User: The target is a MarR family winged helix-turn-helix transcriptional regulator from Maricaulis, and the binder is a nanobody.

Target sequence: MSDIPHFDGRAAFLLRTQRFMDRLTEQLDRALAARGLSITVQQAGCVQALFHAGPASLARLAAELGISHQLVSHRINGLVRLGHVETSPDPQDARKRVVSLTVSGRDQAECLQPFLDGLDAAYADLFSEIGVDLNTAVEAATQGLSTRPVLDRMSGVLAAPV

Starting nanobody: QVQLVETGGGLVQPGGSLKLSCAASGSISGIDSMGWYRQAPGKQRELVATMYTDGSIISEDSVKGRFTISRDNAKNTVYLQMNSLKPEDTAVYYCNAVNPALLRRYYWGQGTQVTVSS

This is the structural model for those sequences.
Amino acid sequence: MSDIPHFDGRAAFLLRTQRFMDRLTEQLDRALAARGLSITVQQAGCVQALFHAGPASLARLAAELGISHQLVSHRINGLVRLGHVETSPDPQDARKRVVSLTVSGRDQAECLQPFLDGLDAAYADLFSEIGVDLNTAVEAATQGLSTRPVLDRMSGVLAAPV
Amino acid sequence: QVQLVETGGGLVQPGGSLKLSCAASGSISGIDSMGWYRQAPGKQRELVATMYTDGSIISEDSVKGRFTISRDNAKNTVYLQMNSLKPEDTAVYYCNAVNPALLRRYYWGQGTQVTVSS
Repeated sequence: MSDIPHFDGRAAFLLRTQRFMDRLTEQLDRALAARGLSITVQQAGCVQALFHAGPASLARLAAELGISHQLVSHRINGLVRLGHVETSPDPQDARKRVVSLTVSGRDQAECLQPFLDGLDAAYADLFSEIGVDLNTAVEAATQGLSTRPVLDRMSGVLAAPV
Repeated sequence: QVQLVETGGGLVQPGGSLKLSCAASGSISGIDSMGWYRQAPGKQRELVATMYTDGSIISEDSVKGRFTISRDNAKNTVYLQMNSLKPEDTAVYYCNAVNPALLRRYYWGQGTQVTVSS
């Protein structure tokens, strides 16, 4: 017997999307390692921001990455343990910490640039094979949810709540 | 790939105004933010202002109240209106766009010089 999905058809979208993201993340982490990088997919955003935009506070990194201050702090701590990032007091406010790439962190970021070119090509190949550009499709779906939320799309089919 | 073309730099006297423009083209469907960074001679590149697709804005404190970021979604263009310009605003201003995919991809224009001098 094959896998027994909890849902069939379009109702399984959330589960299938999660499985896709898990597989992609696992393959990307393996691909990063195979190319000599020691950073993970989740750390790459911090590395990219520091490489392109320069040293930053945790608050600025959190705002730029669109994630919580606590999550940025956890990712930065991991990069410090790897030796790719260092922190120092802010020259204008010693209570604040400024995060910057080390020499090895800058080397990681430089290796990441051609990796991203390869990844872009891999996505193009995959999307051509399946007949749809998933970036474009996901953006259109996201905009559709902003325009007319899921509940509104259900209202023409569902009975009124009791 | 994403191409960014900046215009609007130039020489201006202190207290003057300039409006920078940046048009994005190419594979722009994945971009979630566009904005401006600047780099003065001998200094590191620093954020000036960024606007996200949801309309939220991040800007540096030193330019708040003087610089205004705006966008034209139909033209995929972001603007920086710079008022009350000071000599310390002299820099090359770079347009930036970000694709927030898992690894985040940053795109940069070639830069436009802004010089504030009497």

Where is the site?

Expert: It is mostly helical, combining hydrophobic target residues such as Val41, Leu116 and Leu119 with polar ones such as Gln48, Glu64 and Asp117. Every structure and outcome here comes from computation, with nothing measured. Numbering is sequential along each chain, without an antibody scheme. Each nanobody mutant is compared with the reference, the best design so far.

User: What about histidine in place of Arg104, in CDR3?

Expert: The arginine lies against target Gly45 and Leu65 and hydrogen-bonds to the Glu64 backbone, while its own backbone bonds to Gln48. The mutant is expected to be a stronger binder and becomes the reference. Histidine keeps all but the Glu64 bond. Binder Ala101 gains a backbone hydrogen bond to target Tyr123, and binder Leu102 meets target Leu119, so the shorter side chain may help the loop settle.

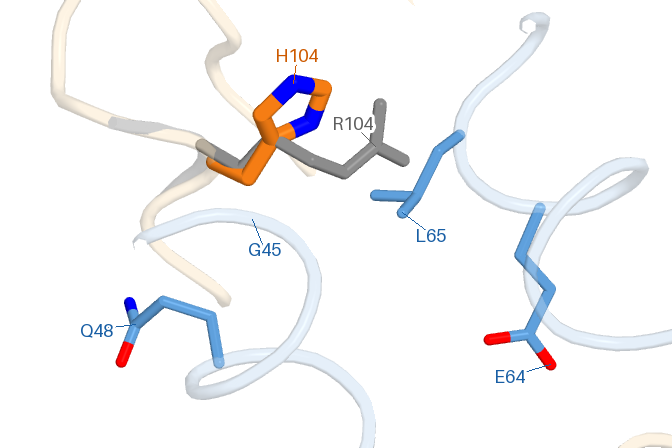
Histidine (orange) in place of Arg104 (gray), with target Gly45, Gln48, Glu64 and Leu65 in blue. Throughout, dashed lines are the polar contacts of just the one model drawn; the text goes by what most predictions agree on, which may be fewer bonds.

User: And asparagine in place of Arg105?

Expert: This CDR3 arginine rests on target Leu116 and forms a salt bridge with Asp117. The calculation strongly disfavors the mutation. No reliable pose emerges, plausibly because asparagine lacks both the reach and the charge.

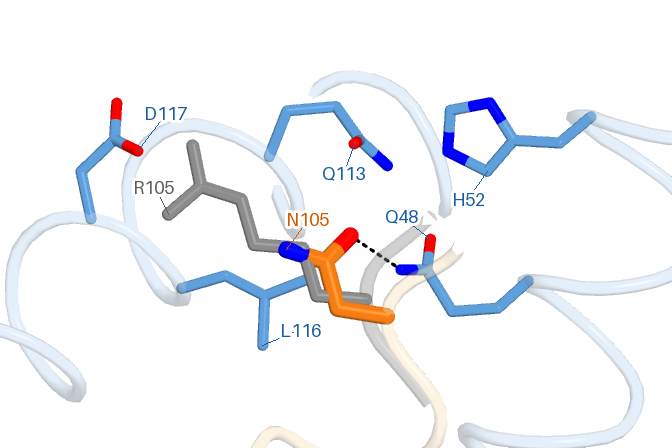
Asparagine in place of Arg105, with target Leu116 and Asp117.

User: Lysine in place of Leu102, with proline in place of His104?

Expert: Leu102 touches target Leu119, Asp120 and Tyr123, while His104 contacts target Gly45, Leu65 and Gln48. By the model, this mutant is far less likely to bind, and its placement is uncertain. Lysine brings charge to a partly hydrophobic patch, and proline constrains the backbone and removes its amide hydrogen. Either could be responsible.

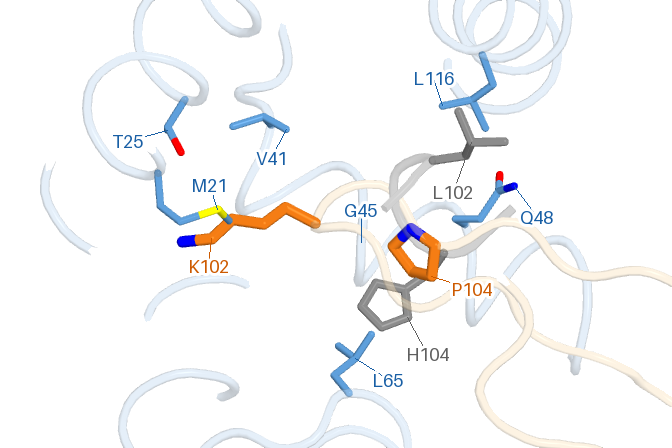
Lysine in place of Leu102 and proline in place of His104, with target Gly45, Gln48 and Leu65.

User: Leucine in place of Ser29, plus tyrosine in place of Leu103?

Expert: Ser29, in CDR1, touches target Thr136. Leu103, in CDR3, sits among target Val41, Ala44, Leu116 and Leu119. The pair is computed to be highly unfavorable, with no dependable pose. Tyrosine may be too bulky and polar for that hydrophobic pocket, though its effect is not isolated.

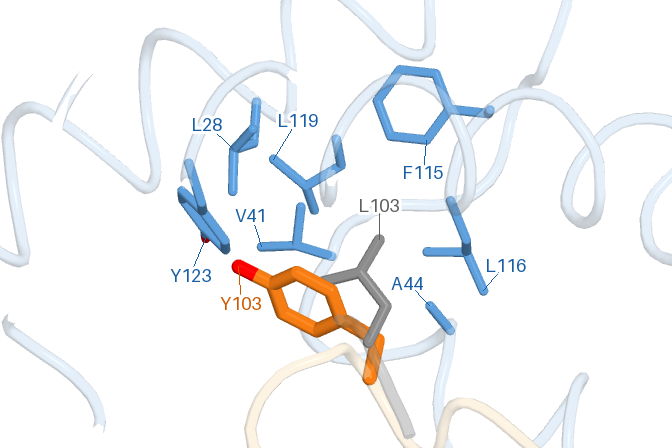
Tyrosine in place of Leu103, with target Val41, Ala44, Leu116 and Leu119.

User: How about alanine in place of Leu103 and asparagine in place of Tyr106?

Expert: Leu103 fills that pocket, and Tyr106, also in CDR3, lies across target Gln48, Ala49 and His52. A much weaker binder is expected, and the model cannot place it confidently. Both mutations shrink a contacting side chain, so lost packing at either position could explain this.

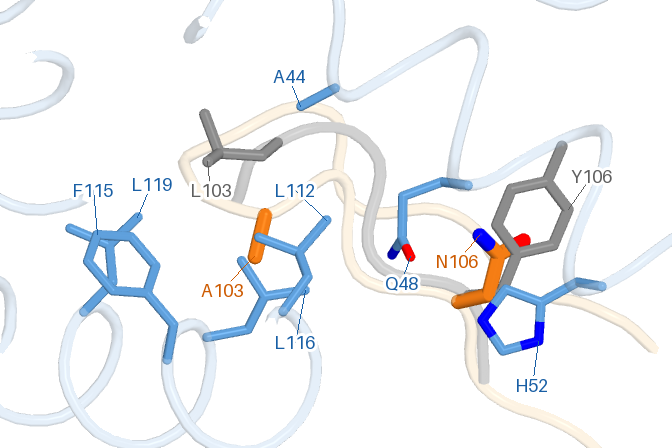
Alanine in place of Leu103 and asparagine in place of Tyr106, laid onto the reference pose, with target Ala44, Gln48, His52 and Leu116.

User: What does glycine in place of Ser29 do?

Expert: The serine rests against target Thr136. Predicted binding is about the same, so the reference stays. Glycine only grazes target Glu139, suggesting that the serine contact contributes little.

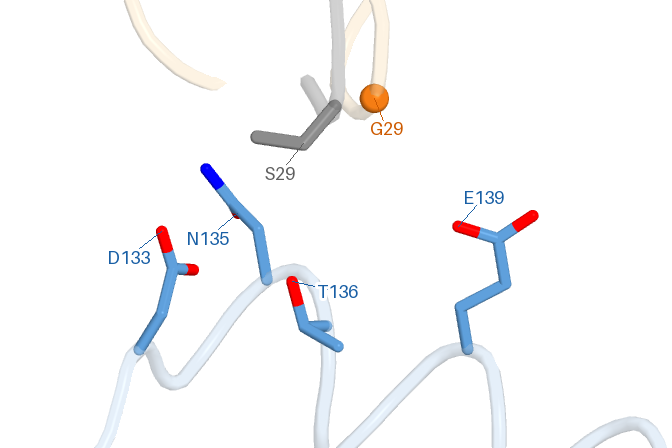
Glycine in place of Ser29, with target Thr136 and Glu139.

User: Histidine in place of Ser29, together with phenylalanine in place of Leu103?

Expert: Ser29 meets target Thr136, and Leu103 occupies the hydrophobic pocket. This mutant is heavily disfavored by the calculation and has no trustworthy pose. Phenylalanine is hydrophobic too, so its shape may be the problem, although the histidine could also contribute.

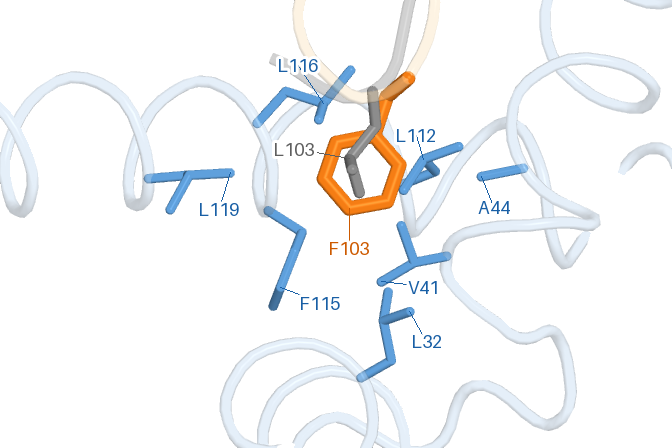
Phenylalanine in place of Leu103, with target Val41, Ala44, Phe115 and Leu119.

User: And arginine in place of Ile58, in CDR2?

Expert: The isoleucine touches target Ala63. The mutation is computed to be roughly neutral and is not kept. Arginine forms a salt bridge with target Glu64 but approaches the positive target Arg60. Binder Tyr37 also loses its hydrogen bond to target Glu64, and binder Tyr52 its bonds to the target backbone at Ala63 and Glu64. Gains and losses probably cancel.

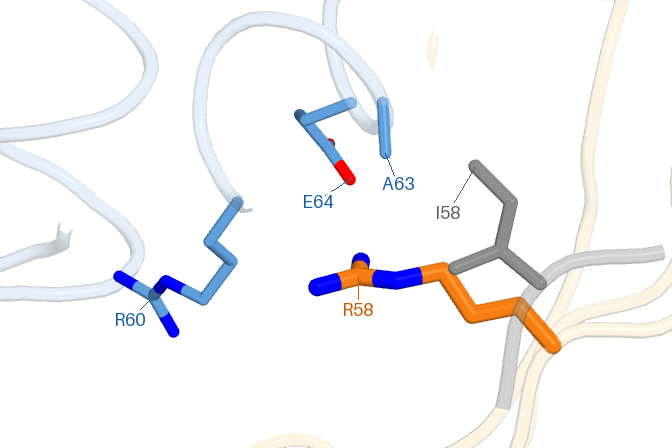
Arginine in place of Ile58, with target Arg60, Ala63 and Glu64.

User: Tryptophan in place of Tyr106?

Expert: The tyrosine covers target Gln48, Ala49 and His52. This mutant is more likely to bind, by the model, so Trp106 joins His104 in the reference. Tryptophan keeps those contacts and reaches target Ala53, its larger ring presumably covering more of the helix face.

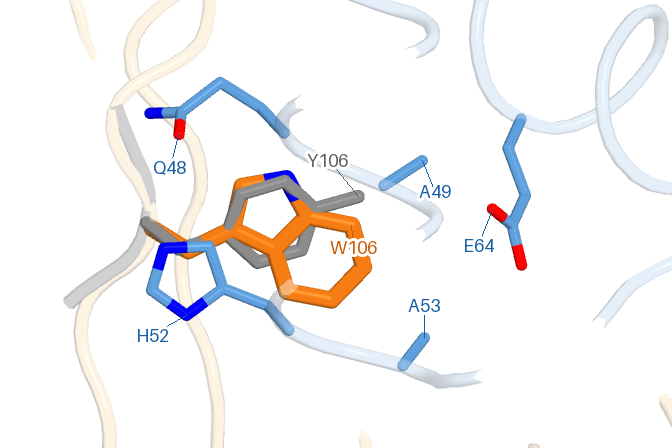
Tryptophan in place of Tyr106, with target Gln48, Ala49, His52 and Ala53.

User: What about phenylalanine in place of Arg105?

Expert: Arginine leans on target Leu116 and pairs with Asp117. The mutant is expected to be a far weaker binder, without a credible pose. Phenylalanine could suit the leucine but offers the aspartate no polar partner, which may be the cost.

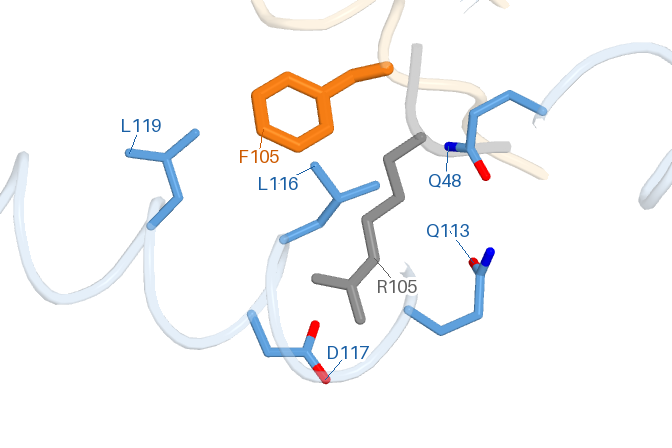
Phenylalanine in place of Arg105, with target Leu116 and Asp117.

User: Valine in place of Ile58?

Expert: Ile58 contacts target Ala63. The calculation shows no real preference, and the reference stands. The shorter valine makes no lasting target contact, so this packing seems dispensable.

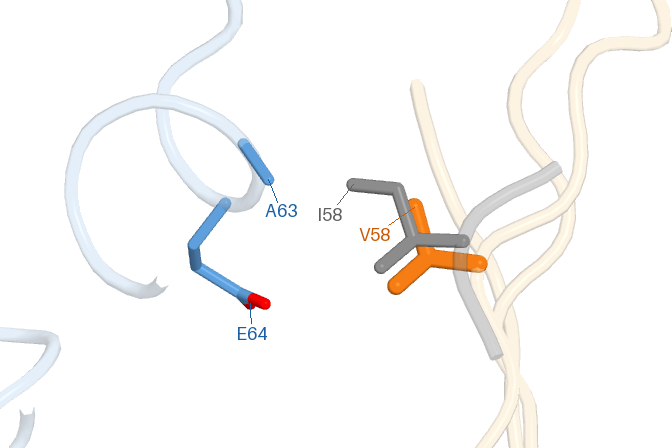
Valine in place of Ile58, with target Ala63 and Glu64.

User: Serine in place of Ala101, with proline in place of Leu102?

Expert: In CDR3, the Ala101 backbone hydrogen-bonds to target Tyr123, and Leu102 lies against target Leu119, Asp120 and Tyr123. Together the mutations are computed to be very unfavorable. Serine holds no stable contact, and proline meets target Leu28 instead. Binder Gln44 picks up target Pro55 and binder Arg105 forms a salt bridge with target Asp120, while binder His104 loses packing against target Gln48. The binder appears to shift, perhaps because proline reshapes the loop, but the two effects cannot be separated.

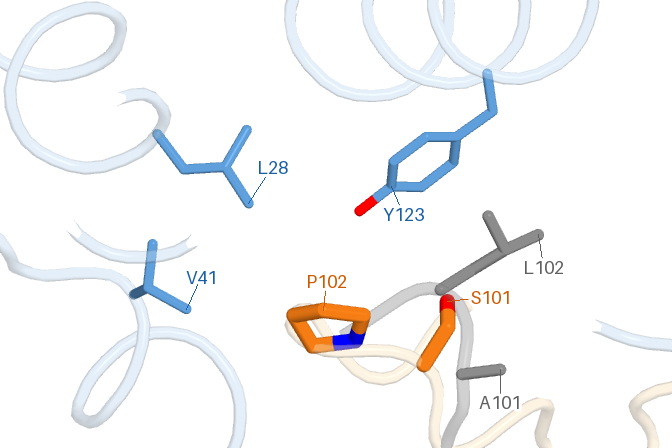
Serine in place of Ala101 and proline in place of Leu102, with the old binder laid onto the new pose beside target Leu28, Val41 and Tyr123.

User: And histidine in place of Leu103?

Expert: The leucine nestles among target Val41, Ala44, Phe115, Leu116 and Leu119. Binding becomes much less likely, by the model, and no pose is convincing. This mutation isolates the position, and suggests that a polar ring suits the pocket poorly.

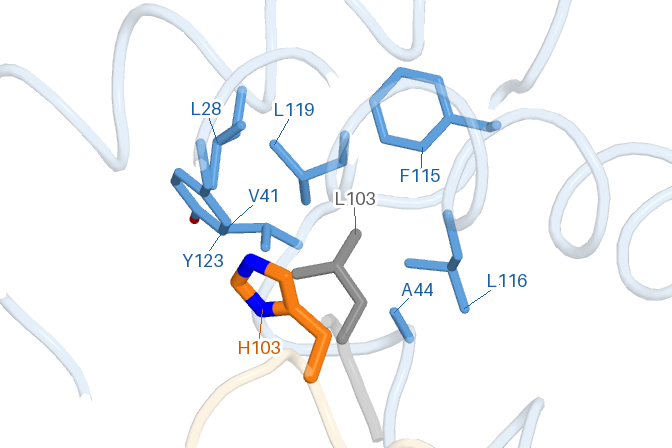
Histidine in place of Leu103, with target Val41, Ala44, Phe115, Leu116 and Leu119.

User: Arginine in place of Ala101?

Expert: Alanine bonds to target Tyr123 through its backbone. Expected binding is essentially unchanged, so alanine stays. Arginine keeps that bond, touches target Asn135 and forms a salt bridge with Glu139. The contacts do not explain why these additions bring no benefit.

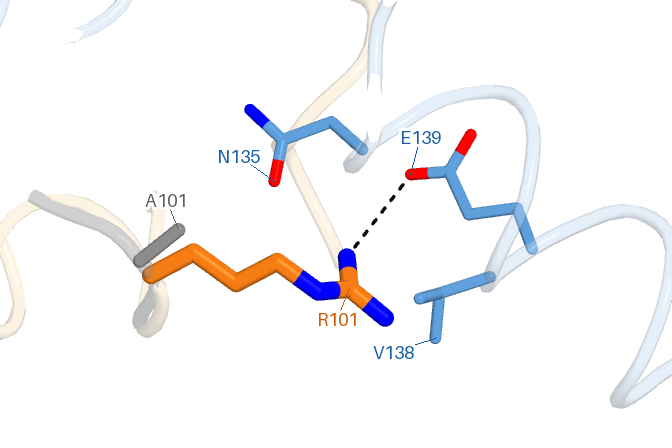
Arginine in place of Ala101, with target Asn135, Val138 and Glu139.

User: Glycine in place of Tyr52 and asparagine in place of Thr53, both in CDR2?

Expert: Tyr52 hydrogen-bonds to the backbone of target Glu64, while Thr53 has no persistent contact. The calculation favors the pair, and both enter the reference. Glycine gives up the bond, but asparagine lies against target Glu139 and hydrogen-bonds to it. That contact may drive the gain, or glycine may free the loop, so neither gets sole credit.

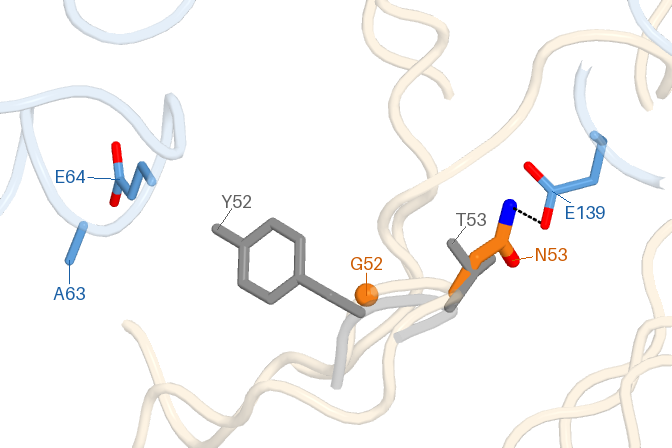
Glycine in place of Tyr52 and asparagine in place of Thr53, with target Ala63, Glu64 and Glu139.

User: Threonine in place of Ser29, plus leucine in place of Arg105?

Expert: Ser29 now hydrogen-bonds to target Asp133, and Arg105 still engages target Leu116 and Asp117. This mutant is expected to be a much weaker binder, with no well-defined pose. Given the other mutants at 105, the missing salt bridge is the likelier cause, though threonine may play a part.

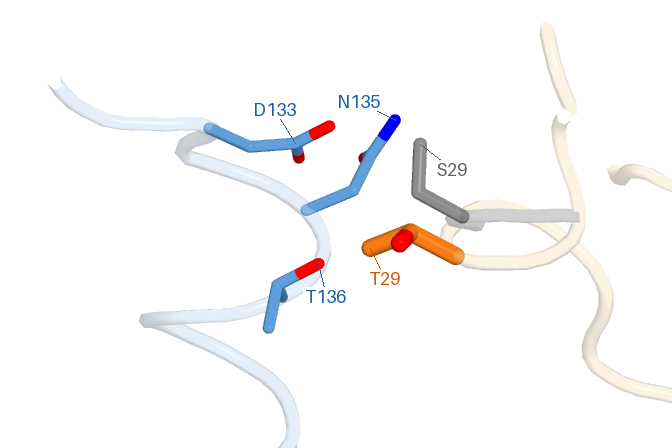
Threonine in place of Ser29, laid onto the reference pose, with target Asp133, Asn135 and Thr136.

User: What about glycine in place of Ser29 in this reference?

Expert: The serine's partner here is target Asp133. The mutant is about as likely to bind, by the model, and is not carried forward. Glycine just brushes target Asn135, so the serine's hydrogen bond also appears to matter little.

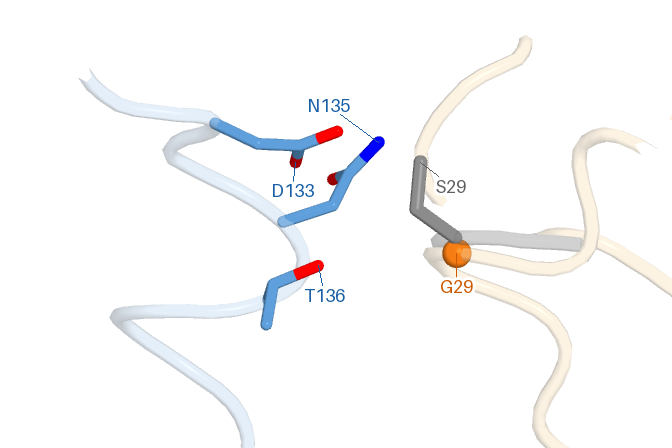
Glycine in place of Ser29, with target Asp133, Asn135 and Thr136.

User: Tyrosine in place of Arg105?

Expert: Arginine contacts target Leu116 and pairs its charge with Asp117. The mutation is computed to be unfavorable, so arginine remains. Tyrosine keeps the Leu116 contact and hydrogen-bonds to Asp117. Its hydroxyl may partly replace the salt bridge, which would explain a milder loss than with phenylalanine.

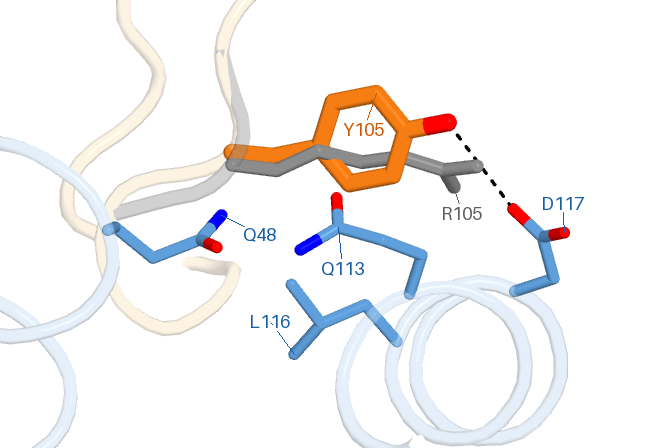
Tyrosine in place of Arg105, with target Leu116 and Asp117.

User: Which design is best overall?

Expert: It carries glycine in place of Tyr52, asparagine in place of Thr53, histidine in place of Arg104 and tryptophan in place of Tyr106. It is expected to be a far stronger binder than the starting nanobody, and its interface is predicted with confidence.

Final nanobody: QVQLVETGGGLVQPGGSLKLSCAASGSISGIDSMGWYRQAPGKQRELVATMGNDGSIISEDSVKGRFTISRDNAKNTVYLQMNSLKPEDTAVYYCNAVNPALLHRWYWGQGTQVTVSS

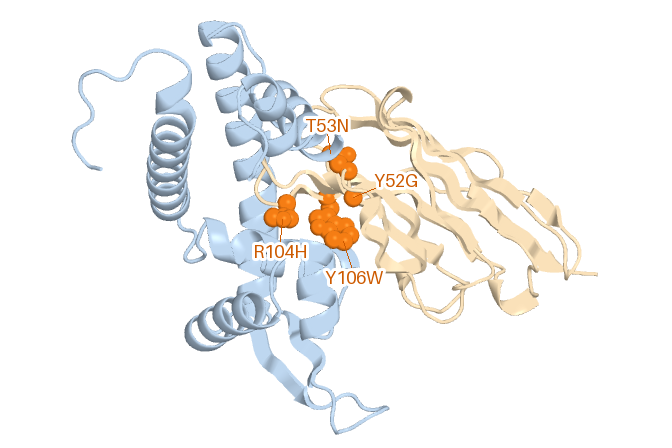
The final complex, with the target pale blue, the binder pale orange and the side chains that differ from the start as orange spheres.

User: What does this target want from a binder?

Expert: The predictions favor an interface carried by CDR3. They prefer leucine at 103 in the hydrophobic pocket, histidine over arginine at 104, arginine at 105 to span target Leu116 and Asp117, and tryptophan at 106 along the target helix from Gln48 to Ala53. Binder Leu102 and the Ala101 backbone hold target Tyr123, while framework Tyr37 and Trp108 hydrogen-bond to target Glu64 and His52, respectively. In CDR2, Gly52 and Asn53 are favored as a pair, with the amide reaching target Glu139.

Glycine at binder position 29, valine or arginine at 58 and arginine at 101 make little computed difference, even where a salt bridge is added. The predictions argue against uncharged residues at 105 and histidine at 103. On the less direct evidence of double mutants, they also discourage larger rings or alanine at 103 and proline at 102 or 104.